# A minibinder against the chemotaxis protein CheW

The surface covered by this binder was a largely hydrophobic stretch of β-strands, bordered by a helix and several charged side chains. It belonged to the purine-binding chemotaxis protein CheW from a Clostridiaceae bacterium. All structures and binding changes described here were computed by a structure prediction model, and none was measured.

Target sequence: MSRYFKDDAGELAKKEEEIINTSYLLFTVSDKILALPIINVNVIIQRPELVTIPDMPPYISGLTNYLSRIYPVMDTRKRFNMSKVEYGERTPVILITSDENLNMGIIVDDIVDIKTVDDNKILDVPEEKTGFFNRFVKGFFHIENDNLAYIIDCDALFVTEKEYIMEINELEPESVNGGKSDVEEVKQ

Starting binder, 67 residues: KKTIRLFDPPEEVLKEAKEKGKNIKVDEDDDGDDFITVELDDDDDDNEDFLEFISLWIRAWRAERRQ

The binder's first strand paired with the target strand running through Asn42 and Ile44. Its second helix lay across target residues Asp110 to Ile114, and a loop approached the target helix bearing Glu16 and Ile20. Each mutant was compared with the baseline, the best design up to that point, which was initially the starting binder.

## The paired strand

R5N was predicted to be damaging. Like the arginine, the binder's asparagine kept the backbone pairing with target Asn42 and Ile44 and rested against Val43 and Tyr66. It even added a hydrogen bond to Tyr66. Elsewhere, binder Leu6 and Leu51 lost their hydrophobic contacts, which may have outweighed the gains.

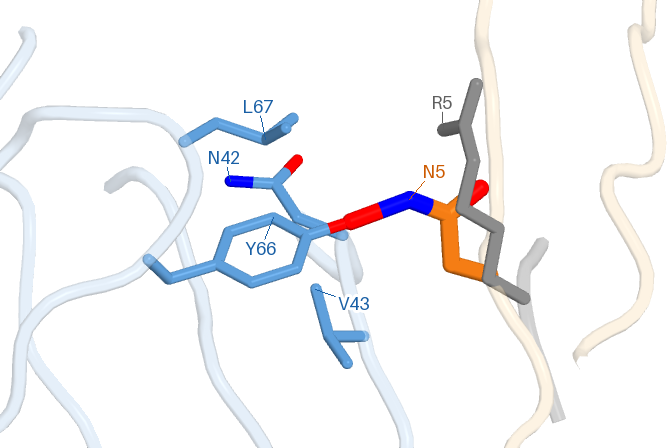
R5N beside target Asn42, Val43, Tyr66 and Leu67, with the old side chain gray, the new one orange and target residues blue. Here and below, any dashes link polar atoms that lie close in one sampled model; only those that persist from model to model count as bonds in the text.

An aromatic replacement, R5Y, was also predicted to be damaging. The backbone pairing and the contact with target Val43 survived, while the ring leaned on Leu67 instead of Tyr66. This exchange offered no clear explanation, and arginine stayed in the baseline.

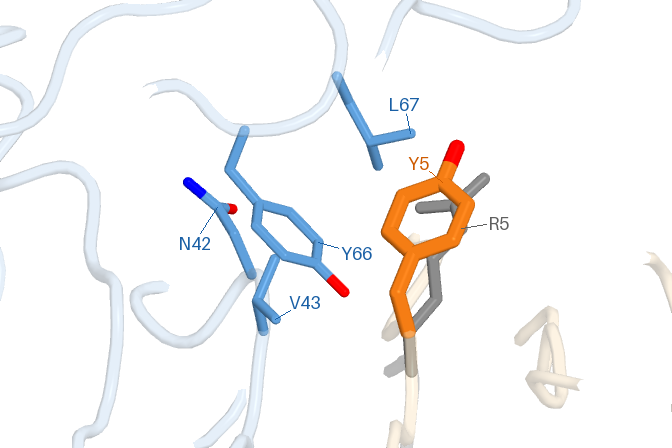
R5Y with target Asn42, Val43, Tyr66 and Leu67.

## The rim of the interface

The loop edit D42L was predicted to be damaging. Binder Asp42 had made a hydrogen bond through its backbone to target Glu16, whereas leucine only grazed Glu17. The mutant apparently gave up a polar contact without burying its new hydrophobic side chain.

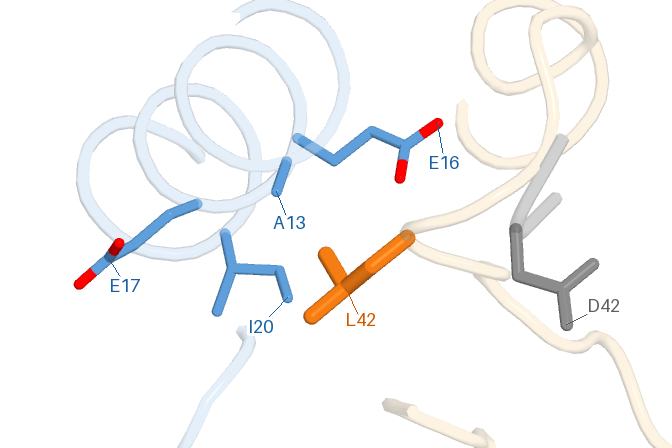
D42L near target Ala13, Glu16, Glu17 and Ile20.

E64D, near the end of the binder's second helix, was predicted to be tolerated. Glutamate had scarcely reached target Arg90, while the shorter aspartate formed a salt bridge and a backbone hydrogen bond with it. Such exposed pairs compete with water, which may explain the lack of benefit. The edit was not kept.

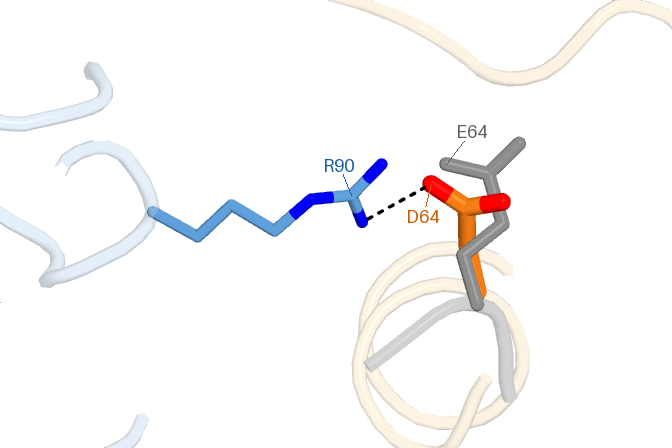
E64D and target Arg90.

Together, R5L, D30Y and E64L were predicted to be tolerated, leaving the baseline unchanged. Binder Leu5 preserved the strand pairing and the contact with target Val43, but lost Tyr66. Loop position 30 exchanged target Lys180 for Glu184, and Leu64 had no lasting partner. Arginine was thus dispensable at position 5, at least in this combination.

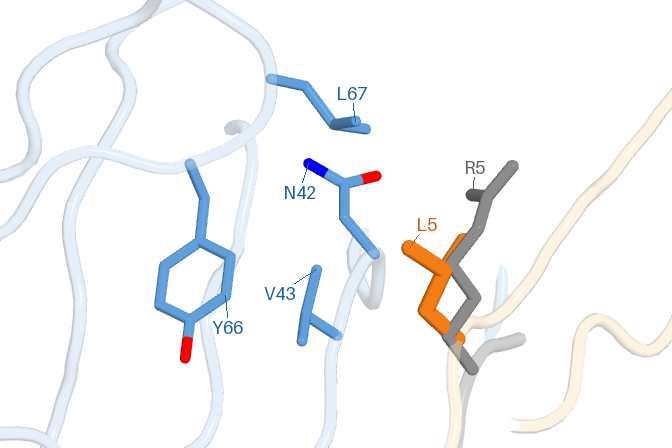
R5L with target Asn42, Val43, Tyr66 and Leu67.

F35Y, in the binder's third strand, was predicted to be tolerated and was not retained. Neither ring made persistent contact with the target, so the added hydroxyl had no evident role at the interface.

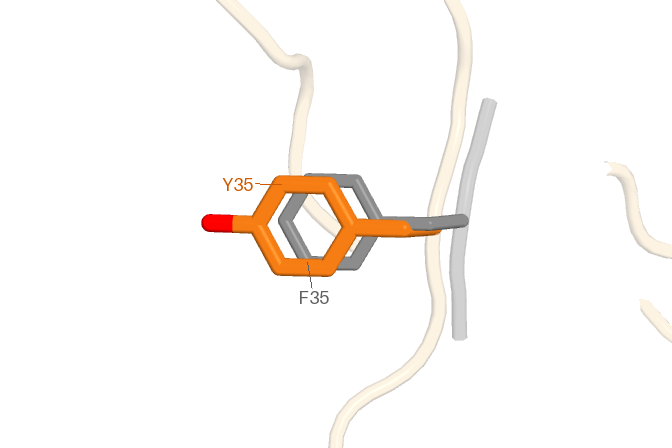
F35Y, with no target residue close enough to be drawn.

## The binder's loops and their neighbours

F7A was predicted to be advantageous and became the baseline. Just beyond the binder's first strand, phenylalanine had covered target Val43, Ile45 and Tyr66. Of these, alanine touched only Ile45, though it kept the backbone bond to Ile44. Meanwhile binder Phe35 reached target Leu67, and binder Leu40 reached Glu16. Removing the ring may have let the surrounding surfaces settle together.

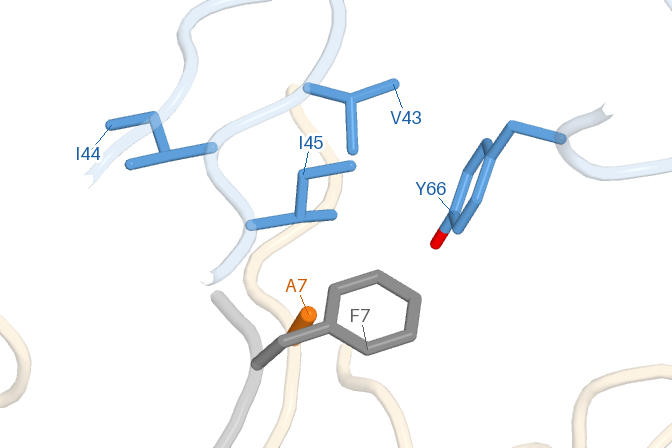
F7A with target Val43, Ile44, Ile45 and Tyr66.

The combination of A7I, D49E and R62Y was predicted to be severely damaging. The model could not place this mutant reliably, so its contacts were unknown. In the baseline, binder Ala7 had adjoined target Ile45, Asp49 had no regular partner, and Arg62 had formed a salt bridge with target Asp110 and a hydrogen bond to the Ile111 backbone. Crowding at position 7 and loss of the arginine were plausible causes, but could not be separated.

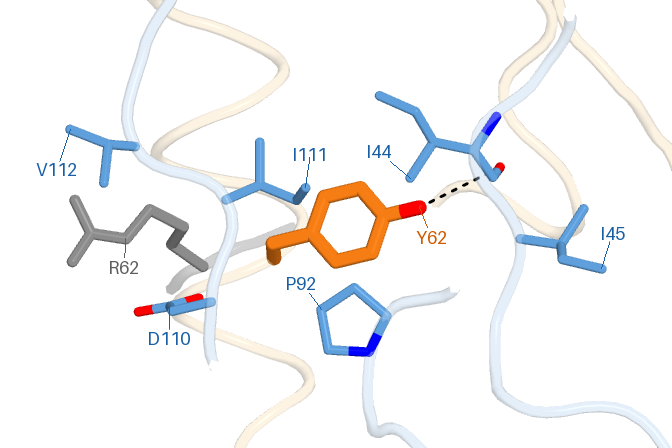
R62Y with target Ile44, Ile45, Pro92, Asp110, Ile111 and Val112.

D42P was predicted to be advantageous and joined F7A in the baseline. Binder Asp42 had by then been sitting close to the like charge of target Glu16. Proline removed that charge and nestled against Glu17 and Ile20, while binder Asn47 gained a hydrogen bond to Glu16 and contact with Ile20. Leucine had also removed the charge, on the starting design, so proline's compact shape and restricted backbone probably mattered too.

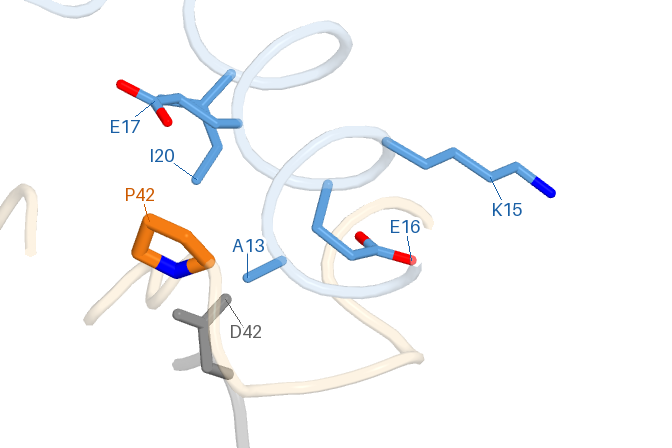
D42P near target Ala13, Lys15, Glu16, Glu17 and Ile20.

Applied together, P9S, F35Y and E64D were predicted to be advantageous, and all were carried forward. Binder position 9 remained without a steady partner, Tyr35 kept the contact with target Leu67, and Asp64 made a backbone hydrogen bond to Arg90 in place of glutamate's salt bridge. Binder Asp8 also engaged target Gln46, and Trp61 reached Ile44. F35Y and E64D had each been neutral on the starting design, but P9S was never tested alone, so no single edit could be credited.

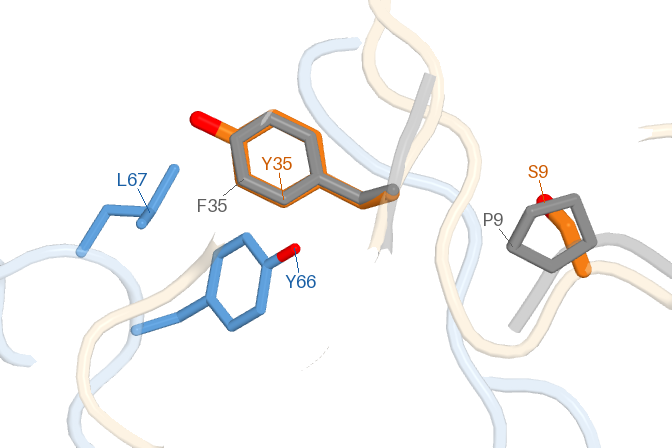
F35Y and P9S, with target Tyr66 and Leu67.

## The hydrophobic face

For I4Y, the predicted effect was severely damaging. Binder Ile4, in the paired strand, had rested against target Ile38, and the tyrosine mutant yielded no dependable complex. A long, rigid ring may not have fitted where the branched aliphatic side chain had sat, and isoleucine also suits a β-strand well.

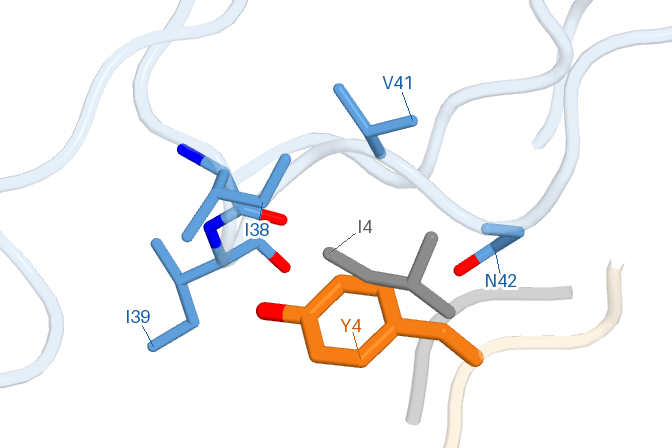
I4Y with target Ile38, Ile39, Val41 and Asn42.

R5L, L51M and I54Y were jointly predicted to be severely damaging. Binder Leu5 reproduced the arginine's contacts. In the second helix, position 51 shifted from target Ser23 to Ile114 and Lys115, and Tyr54 still met Ile114. Binder Ile4, Pro42 and Glu48 lost touch with target Ile38, Glu17 and Ile19, respectively. Since R5L had appeared in a tolerated mutant, the helix edits were the likelier cause, although neither was isolated.

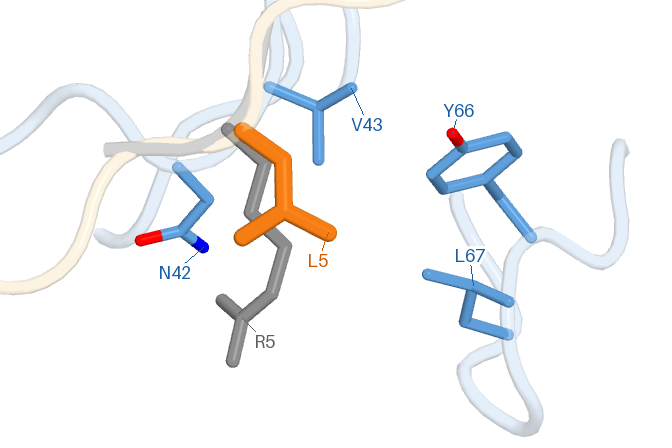
R5L beside target Asn42, Val43, Tyr66 and Leu67.

I58W was predicted to be severely damaging. From the binder's second helix, Ile58 had lain against target Ile111, Val112 and Asp113. With tryptophan there, no convincing binding arrangement emerged. The indole was probably too large for this site and obstructed the helix's approach.

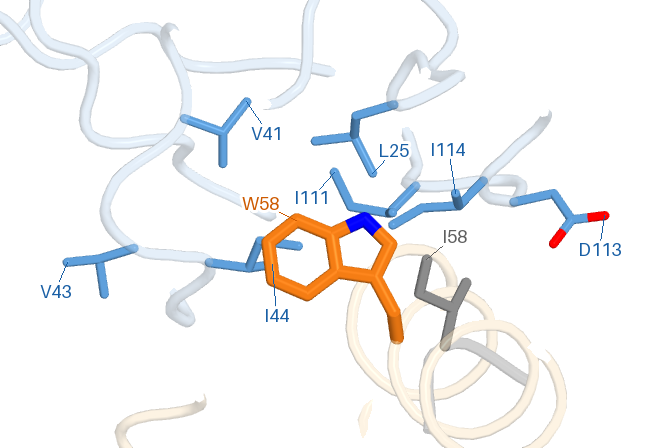
I58W laid onto the baseline's pose, with target Leu25, Val41, Val43, Ile44, Ile111, Asp113 and Ile114.

In the binder's third strand, L40E was predicted to be damaging. Glutamate still touched target Ile20, as leucine had, but nearby binder Pro42 lost its contacts with Glu17 and Ile20. A carboxylate was presumably a poor partner for a hydrophobic spot on an acidic helix.

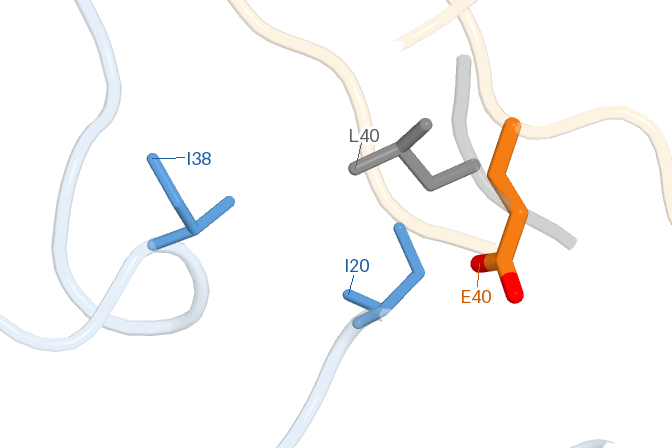
L40E with target Ile20 and Ile38.

The edit I58K was predicted to be severely damaging, and the model again found no reliable placement. Lysine might have paired with target Asp113, but it also brought a charge to the hydrophobic surface around Ile111. Taken with the tryptophan result, this suggested that binder position 58 needed a nonpolar side chain of moderate size.

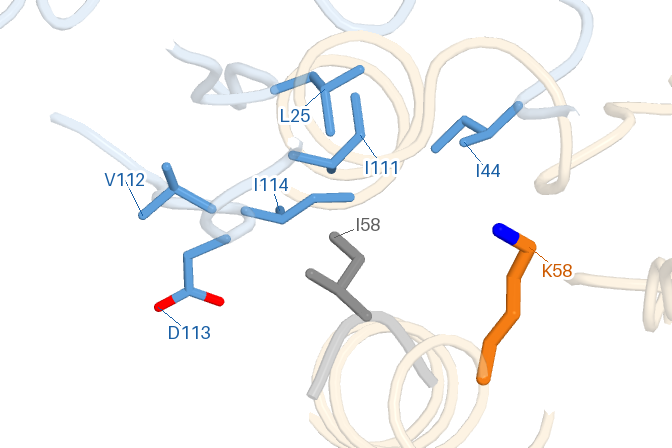
I58K laid onto the baseline's pose, with target Leu25, Ile44, Ile111, Val112, Asp113 and Ile114.

## Along the binder's second helix

A mutant carrying E16L, P42D and I54L was predicted to be severely damaging. Binder position 16 stayed clear of the target, and Leu54 kept the contact with target Ile114. Restoring Asp42 traded proline's packing on Glu17 and Ile20 for a backbone hydrogen bond to target Glu16 and renewed proximity to its charge. Binder Asn47, Glu48 and Leu51 also lost contacts. Undoing D42P probably contributed, though the other edits may have added to the loss.

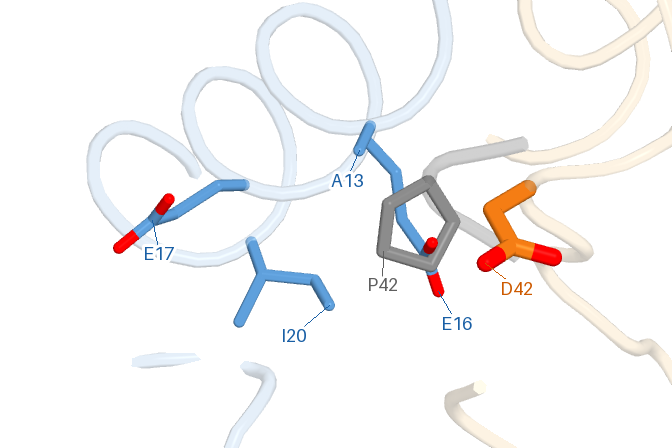
P42D near target Ala13, Glu16, Glu17 and Ile20.

D8E, E48Q and L51V together were predicted to be severely damaging. Binder Glu8 preserved the interactions with target Gln46, but position 48 lost Ile19, and position 51 moved from Ser23 to Ile114. Binder Asn47 also released target Glu16 and Ile20, and Tyr35 left Leu67. The start of the binder helix seemed to have loosened, although no individual edit could be blamed.

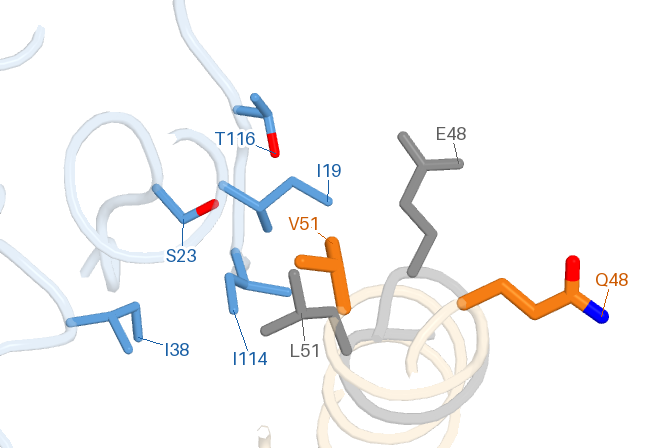
L51V and E48Q with target Ile19, Ser23, Ile38, Ile114 and Thr116.

The set L6V, D44A and R62G was predicted to be damaging. Binder Val6 still met target Ile44, and binder position 44 only brushed Glu16 before and after. Gly62, however, lost the arginine's salt bridge to target Asp110 and its hydrogen bond and packing with Ile111. That loss, along with glycine's weak helix preference, was the likeliest explanation, though R62G was not tested alone.

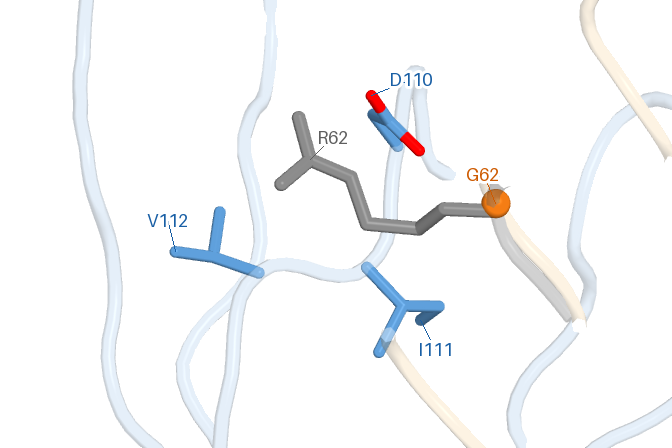
R62G with target Asp110, Ile111 and Val112.

## The assembled interface

The best design carried F7A, P9S, F35Y, D42P and E64D. Its interface was modelled with confidence, and its predicted binding was far better than that of the starting design.

Final sequence: KKTIRLADSPEEVLKEAKEKGKNIKVDEDDDGDDYITVELDPDDDDNEDFLEFISLWIRAWRADRRQ

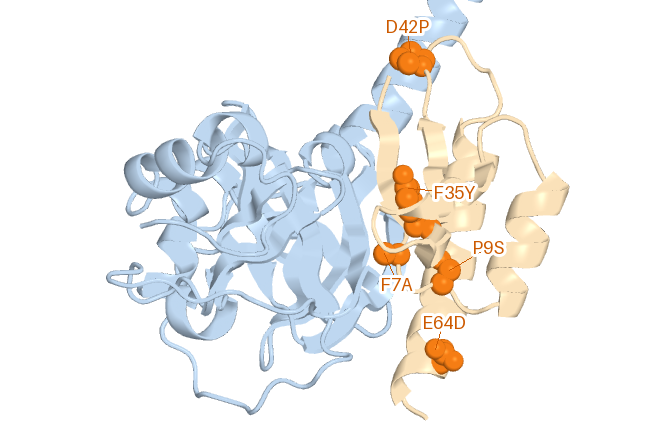
The whole final complex, with the target pale blue, the binder pale orange and side chains that differ from the start as orange spheres.

The predictions favored a binder that paired its backbone with target Asn42 and Ile44 through positions 5 and 7, with a small side chain at 7. They also favored aliphatic side chains of moderate size on the hydrophobic face: binder Ile4 against target Ile38, Leu40 against Ile20, and Ile58 against Ile111 and Val112. Binder Trp57 and Trp61 covered target Ile44, but neither was varied.

At the acidic target helix, proline was preferred over aspartate or leucine at binder position 42. Binder Arg62, Arg65 and Arg66 complemented target Asp110, although only Arg62 was edited, and only in combinations. The evidence for keeping binder Leu51 and Ile54 likewise came from combined edits.

The predictions argued against large aromatic rings at binder positions 4, 7 and 58, asparagine or tyrosine at 5, an acid at 40 or 42, and lysine at 58. Overall, they favored a close fit on the hydrophobic face over extra bulk or additional polar contacts at the rim.